The starting design is a 65-residue helical minibinder: SMIYFRGILLAYDQVIDALEEMGRYDEAAEYAEQKYEYAKDDLPDEKMKRIGRRLRRILQKLDAQ

Its target is an ECF-subfamily RNA polymerase sigma-24 subunit from Sphingobacteriaceae: MGRKPGHSDAELFRQLVDQPEKALEAIYDRYGGLLRAYLRNFIRNDDDLIKDVVSEALVVVWKKREEAAEKNKPLEWMMRVAHNIALYRIREETKRGTEPLDGYIWLAGGSHADGELEGRELDRLIRQAAETLTPKERMVFLLIKMDGMTNRELMKRHNMAEQTVKNLLAQALKKIRKSLKDVLGAIFI

The predicted pose of the binder on its target:
């Protein structure tokens, strides 16, 4: 722990009001790498677009700094800003391909959670859909995607090859997407 | 919301994993510490202990260099 104990993301974002340039620089220094990693989950092989989205997100953070300063969870708010910018930019660049972004259907859908679907309700729906999985698929999905276990941790604890974990997770995600398609599609249509 | 919370935790893990694979343990430890502080009021104790154990292992690797 290299910083004062007890300081939160909210404290850094509150500094935007009184010291906007200093606070924004600190936010970028602290969270720029995390922001890029977050965006790579649905912007693949386009570092220039990721950089543009990060820059645009920081401009929004600056413009809405009074709102940002009052958020209980400002990092989640900033990630939501970046997420929505990414979706807009992807739509404008529709010539890239015909397939949806791989991986994170719930990240693509998070833009409406505040108005229509609470995070607890989405978590409940995902856990309910996970009951359609085989026992091994469900275990791998819940431990990695819901409980935050790494692939390596799961491999070690359950004596599974890396490719087996990857295959089970891919099948689980495919089934979860199918199970939730009507609910998530209705939210996003 | 839970979607953004889980996405942020995944992003932390991805950065930490990459830095650890590169042997950049000081940077990996910084991200692991950030993850701990970000999650500490929102995850059960058992999951927080797991995050703490990972941070300690990264610091041991850093000290061994």
């Amino acid at each position: 722990m290299g910083r004062k104990p007890g300081h939160s993301d909210a404290e850094l974002f509150r500094q935007l009001v009184d010291q906007p340039e200093k606070a924004l620089e600190a936010i970028y220094d602290r969270y720029g790498g995390l922001l890029r990693a977050y965006l790579r989950n649905f912007i693949r092989n386009d570092d220039d677009l990721i950089k543009d989205v990060v820059s645009e997100a920081l401009v929004v953070v600056w413009k809405k700094r009074e709102e940002a300063a009052e958020k209980n969870k400002p990092l989640e708010w900033m990630m939501r800003v970046a997420h929505n910018i990414a979706l807009y930019r992807i739509r404008e660049e529709t010539k890239r391909g015909t397939e949806p972004l791989d991986g994170y259907i719930w990240l693509a859908g998070g833009s409406h959670a505040d108005g229509e679907l609470e995070g607890r309700e989405l978590d409940r729906l995902i856990r309910q859909a996970a009951e359609t999985l085989t026992p091994k698929e469900r275990m791998v999905f819940l431990l990695i995607k819901m409980d935050g276990m790494t692939n390596r941790e799961l491999m070690k604890r359950h004596n599974m090859a890396e490719q087996t974990v990857k295959n089970l997770l891919a099948q689980a995600l495919k089934k979860i997407r199918k199970s939730l398609k009507d609910v998530l599609g209705a939210i996003f249509i | 919301s839970m979607i953004y919370f889980r996405g942020i935790l995944l992003a932390y893990d991805q950065v930490i994993d990459a830095l650890e694979e590169m042997g950049r343990y000081d940077e990996a430890a910084e991200y692991a510490e950030q993850k701990y502080e970000y999650a500490k009021d929102d995850l059960p104790d058992e999951k927080m202990k797991r995050i703490g154990r990972r941070l300690r292992r990264i610091l041991q690797k850093l000290d061994a260099q």

All structures and binding effects described here are predictions rather than measurements.

The binder sits mainly on its first helix. Its Y4 lies against target M79, R80 and H83, its I8 against L75, E76 and M79, and its A11 against L34, A37 and Y38. Binder I3 and Y12 rest on target L107 and L34, respectively. Hydrogen bonds join binder Q14 to target N41, and the binder's S1 backbone and its own Y38 to target E76. Binder D42 forms a salt bridge with target K73.

Each mutant is built on, and compared with, the best design so far, called the template.

## Mutant 1

Problem: How would I8K change the interaction with the target?

Solution: It is predicted to weaken it greatly, so the template stays. Binder I8 nestles against target L75, E76 and M79, whereas the lysine mutant cannot be placed reliably. Burying a charge beside leucine and methionine is probably too costly.

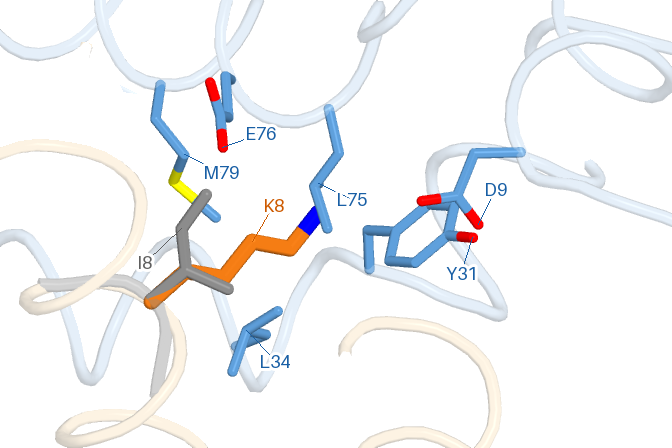
I8K overlaid on the template's pose near target L75, E76 and M79, with the old side chain gray, the new one orange and target residues blue. Each close-up shows one of several predicted models, with close polar atoms joined by dashes; the text counts only contacts that most of the models share.

## Mutant 2

Problem: Any binding penalty from L10R?

Solution: Yes, a predicted penalty, and the change is dropped. Binder L10 only grazes target N41, while arginine forms a salt bridge with target D123 in a shifted pose. The new charge pair apparently does not make up for the rearrangement.

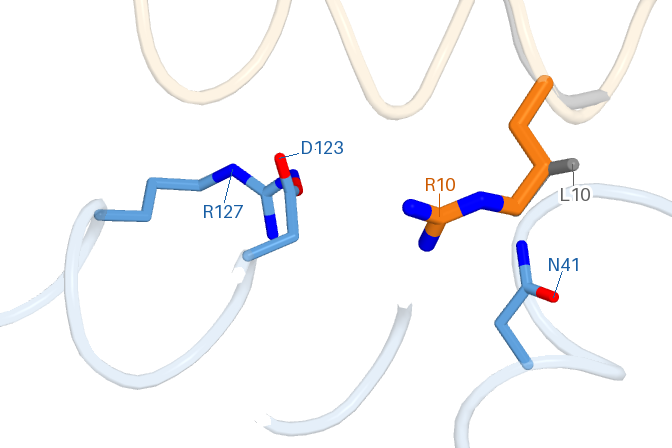
L10R in the new pose, with target N41, D123 and R127.

## Mutant 3

Problem: What is the binding consequence of D13E?

Solution: Essentially unaltered binding is predicted, so D13 stays. This first-helix aspartate has no stable partner, and the longer glutamate just brushes target H112, G115 and E116. As the binder moves, its Q34 meets target R30 but its S1 loses the bond to target E76, perhaps an even trade.

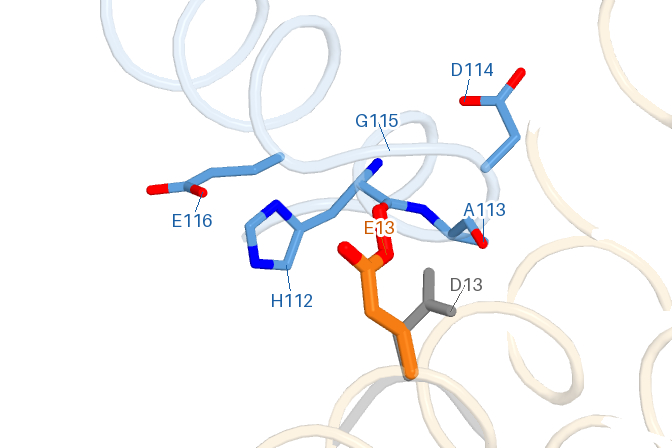
D13E in the new pose, beside target H112, G115 and E116.

## Mutant 4

Problem: Is the L10V+R50A version a better binder than the template?

Solution: No, it is predicted to be poorer, and neither change is kept. The pose shifts, with binder V10 only skimming target N41 and G119. Position 50, in the binder's third helix, has no lasting contact before or after. The contacts do not reveal which change is responsible.

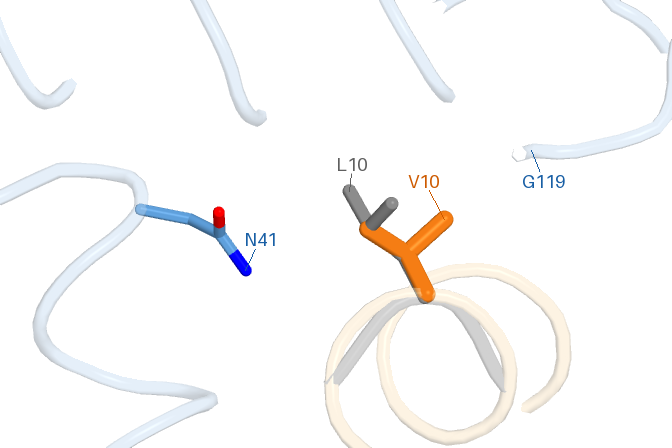
L10V in the new pose, near target N41 and G119.

## Mutant 5

Problem: If L10F went into the binder, would the complex be more or less stable?

Solution: Less stable, as modelled, so L10 remains. Phenylalanine presses against target N41, which leucine hardly reaches, so the result is not a simple loss of contact. All three mutants at this position move the binder, suggesting that leucine suits the template's seating better.

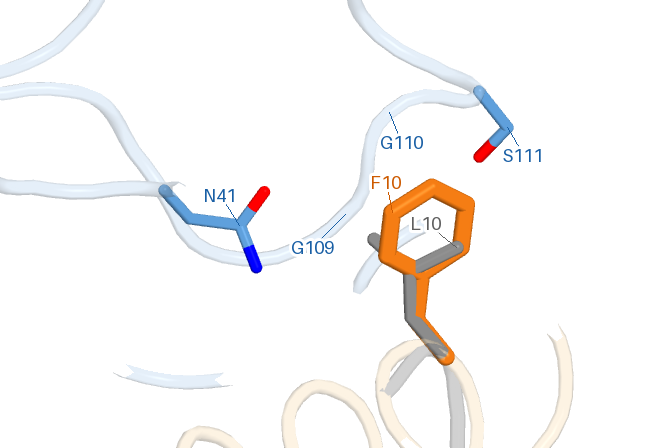
L10F in the new pose, with target N41, G109, G110 and S111.

## Mutant 6

Problem: How would R6L+V15L affect the interaction?

Solution: It is predicted to strengthen it, and this mutant becomes the template. Both changes lie in the first helix. Binder L15 settles onto target G33, L34 and A37, a patch valine only brushes, while binder L6 grazes target L180 where arginine had no regular partner. The shifted pose also brings binder Q34 onto target R30, and binder K47 near the similarly charged target R177. Fuller hydrophobic packing may explain the gain, but neither change can be credited alone.

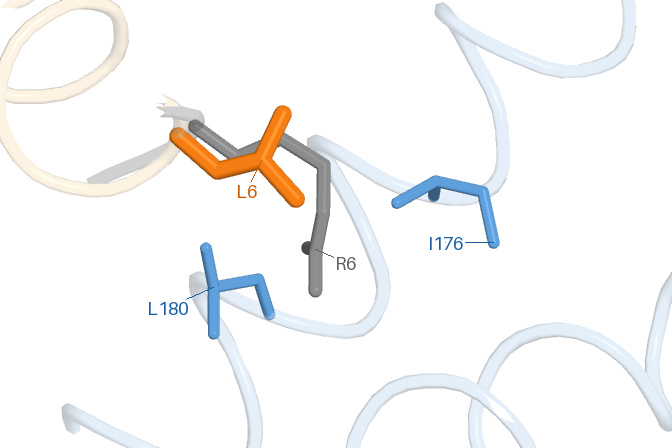
R6L in the new pose, near target I176 and L180.

## Mutant 7

Problem: Does Y4F+A11Y carry a binding penalty?

Solution: Yes, a large predicted one, so both changes are discarded. In the template, binder Y4 contacts target E76, M79, R80 and H83, and binder A11 fits against target L34, A37 and Y38. The mutant has no dependable placement. Tyrosine may overcrowd alanine's space, though losing the hydroxyl at position 4 could also matter.

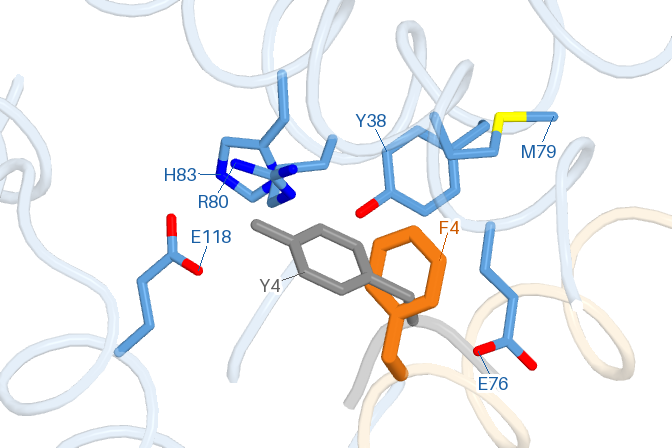
Y4F overlaid on the template's pose, by target E76, M79, R80 and H83.

## Mutant 8

Problem: What does I8V+D42E mean for binding?

Solution: Sharply reduced binding is predicted, and the template stands. Binder V8 keeps target M79 but loses L75 and E76. In the binder's loop, E42 preserves the salt bridge to target K73 but not a backbone hydrogen bond to target K145. Binder Q34 also leaves target R30 as the pose shifts. Valine plausibly underfills its site, although its effect is not isolated.

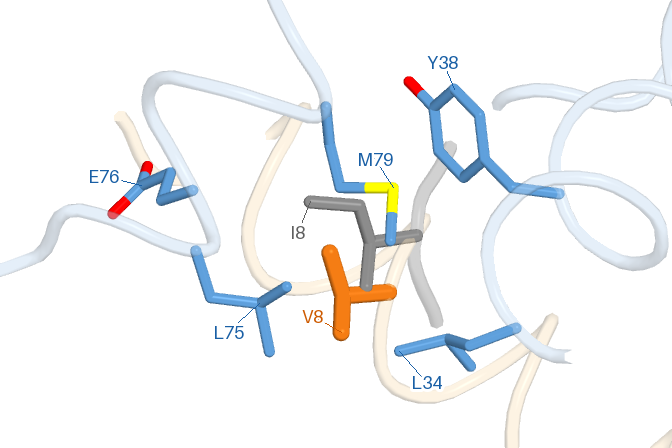
I8V beside target L75, E76 and M79.

## Mutant 9

Problem: Does the binder's Y38F version bind better than the template?

Solution: Yes, it is predicted to, and it becomes the template. This second-helix ring still rests on target L75 and E76 but gives up its hydrogen bond to E76. In the shifted pose, binder Y4 and L15 lose some packing, and binder D42 approaches the likewise negative target E76. These contacts do not explain the gain.

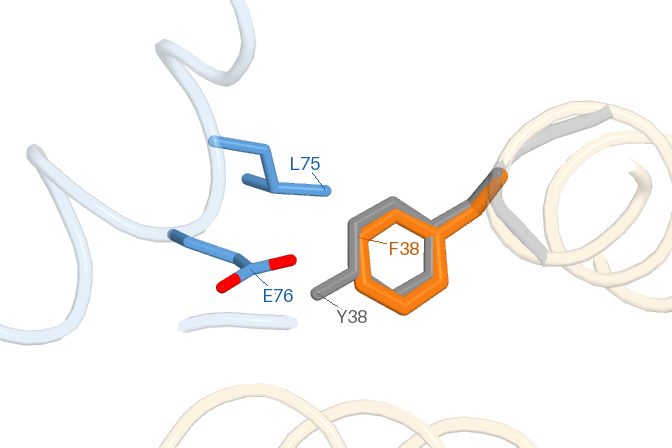
Binder Y38F in the new pose, with target L75 and E76.

## Mutant 10

Problem: Would K40R make the complex more or less stable?

Solution: About equally stable in the prediction, so K40 stays. Although the pose moves, neither side chain engages the target consistently from this second-helix position, and the positive charge is conserved.

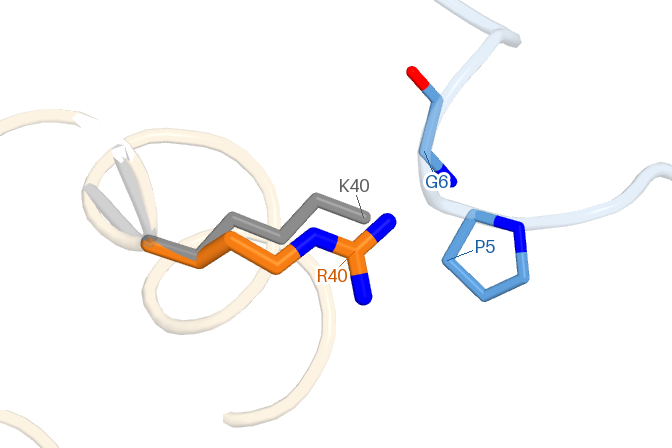
K40R in the new pose, with target P5 and G6.

## Mutant 11

Problem: What would M2S do to the interaction?

Solution: It is expected to strengthen it, and S2 joins the template. Methionine, in the binder's opening loop, only skims target L122. With the binder repositioned, serine hydrogen-bonds to target E76. A small donor probably serves better beside this carboxylate than a loosely placed hydrophobic chain.

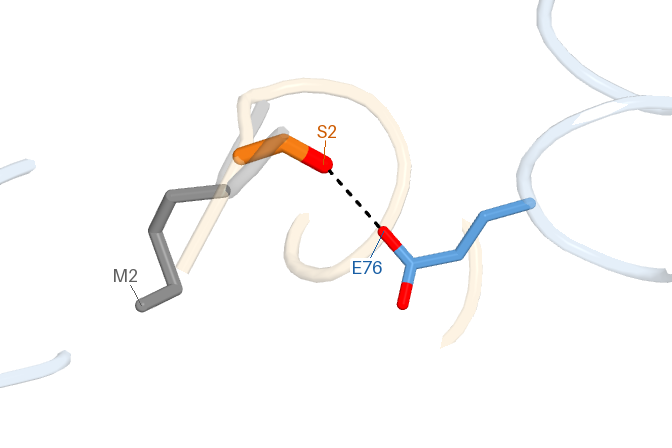
M2S in the new pose, beside target E76.

## Mutant 12

Problem: Any cost to binding from Q14K?

Solution: Yes, a computed cost, so Q14 is retained. Its hydrogen bond to target N41 disappears, and lysine lies against target L107 instead. The pose shifts, adding contacts from binder D13 and R50 to target E116 and L117, respectively. These seem a poor substitute for the amide pairing.

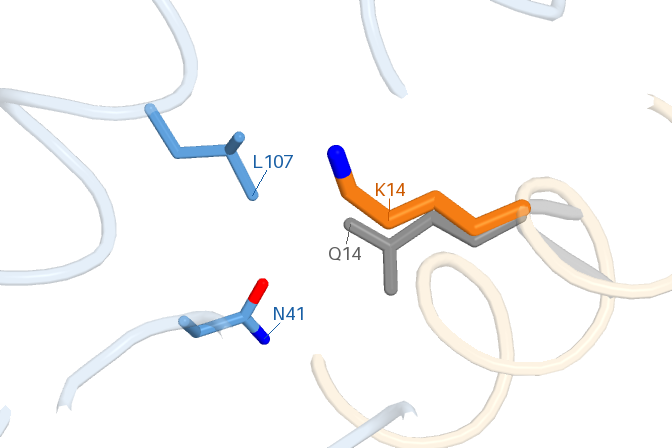
Q14K in the new pose, with target N41 and L107.

## Mutant 13

Problem: How would you sum up the effect of L6F on binding?

Solution: Predicted binding is about the same, and L6 stays. In the template, this leucine rests on target F188, while phenylalanine finds no lasting contact in its altered pose. That contact therefore seems dispensable.

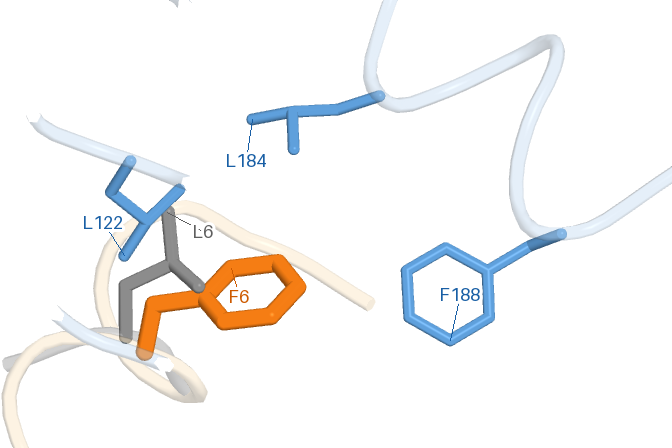
L6F in the new pose, with target L122, L184 and F188.

## Mutant 14

Problem: Is Y4M a better binder than the template?

Solution: No, it is modelled as poorer and is set aside. Binder Y4 lies against target R80 and H83. Methionine keeps both and adds target Y38, E76 and M79 as the pose shifts. A flat aromatic ring may suit arginine and histidine better than a flexible chain with more neighbours.

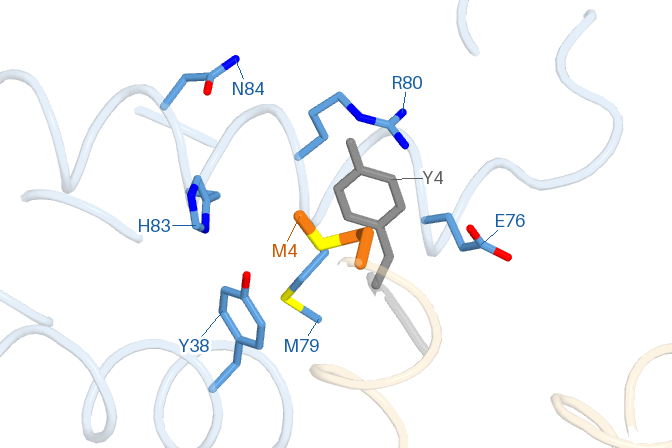
Y4M among target Y38, E76, M79, R80 and H83.

## Mutant 15

Problem: With A11T in the binder, would the complex gain or lose stability?

Solution: Its computed stability is about equal, so A11 remains. Threonine keeps alanine's contacts with target A37 and Y38 and adds L34. The binder shifts and its I3 and Y4 gain packing, without evident benefit. The site appears to tolerate a modest increase in size.

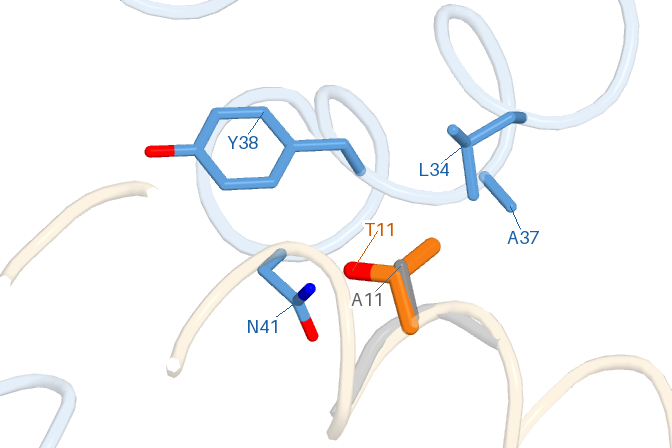
A11T in the new pose, with target L34, A37, Y38 and N41.

## Mutant 16

Problem: How would L15M change the interaction?

Solution: It is predicted to weaken it, so L15 is kept. Leucine covers target L34 and A37, but methionine holds only A37, while binder A11 picks up target L34 in the shifted pose. Leucine's branched shape probably fits this patch better.

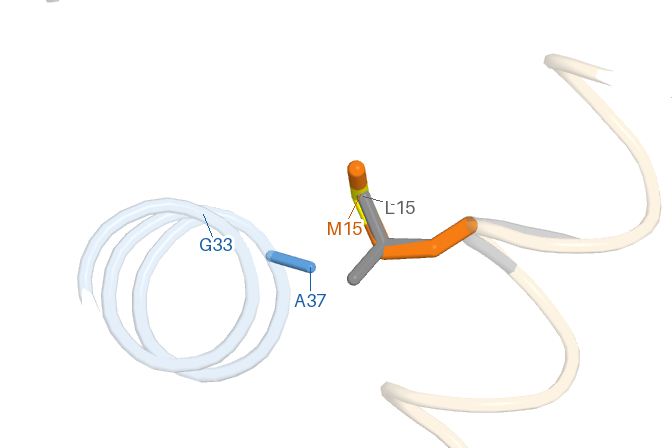
L15M in the new pose, near target G33 and A37.

## What the target wants

The best design, predicted to bind far better than the start, carries M2S+R6L+V15L+Y38F: SSIYFLGILLAYDQLIDALEEMGRYDEAAEYAEQKYEFAKDDLPDEKMKRIGRRLRRILQKLDAQ

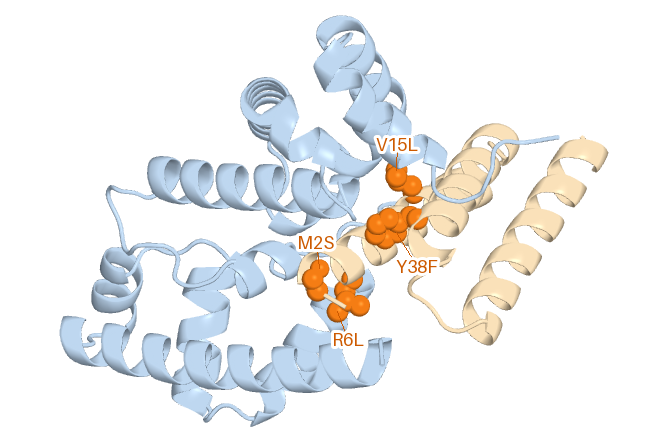
The final complex, with the target pale blue, the binder pale orange and side chains that differ from the start as orange spheres.

The predictions favor a closely fitted, largely hydrophobic first helix. Binder I8 covers target L75, E76 and M79, binder L15 covers target L34 and A37, and the ring of binder Y4 meets target R80 and H83. Binder position 11 accepts a small side chain, alanine or threonine. In the confidently modelled final interface, binder I3, F5 and Y12 also touch target Y104, E76 and L34, respectively, though these positions are untested.

Around this core, the predictions favor binder S2 bonding to target E76, binder Q14 bonding to target N41, and phenylalanine over tyrosine at binder position 38. Binder D42 keeps its salt bridge to target K73, while binder positions 6, 13 and 40 tolerate chemically similar replacements.

They disfavor lysine at binder position 8 or 14, methionine at 4 or 15, and arginine or phenylalanine at 10. Shrinking binder I8 or putting a bulky ring at position 11 also looks risky, though both appear only in paired changes. Extra contacts alone do not ensure better predicted binding.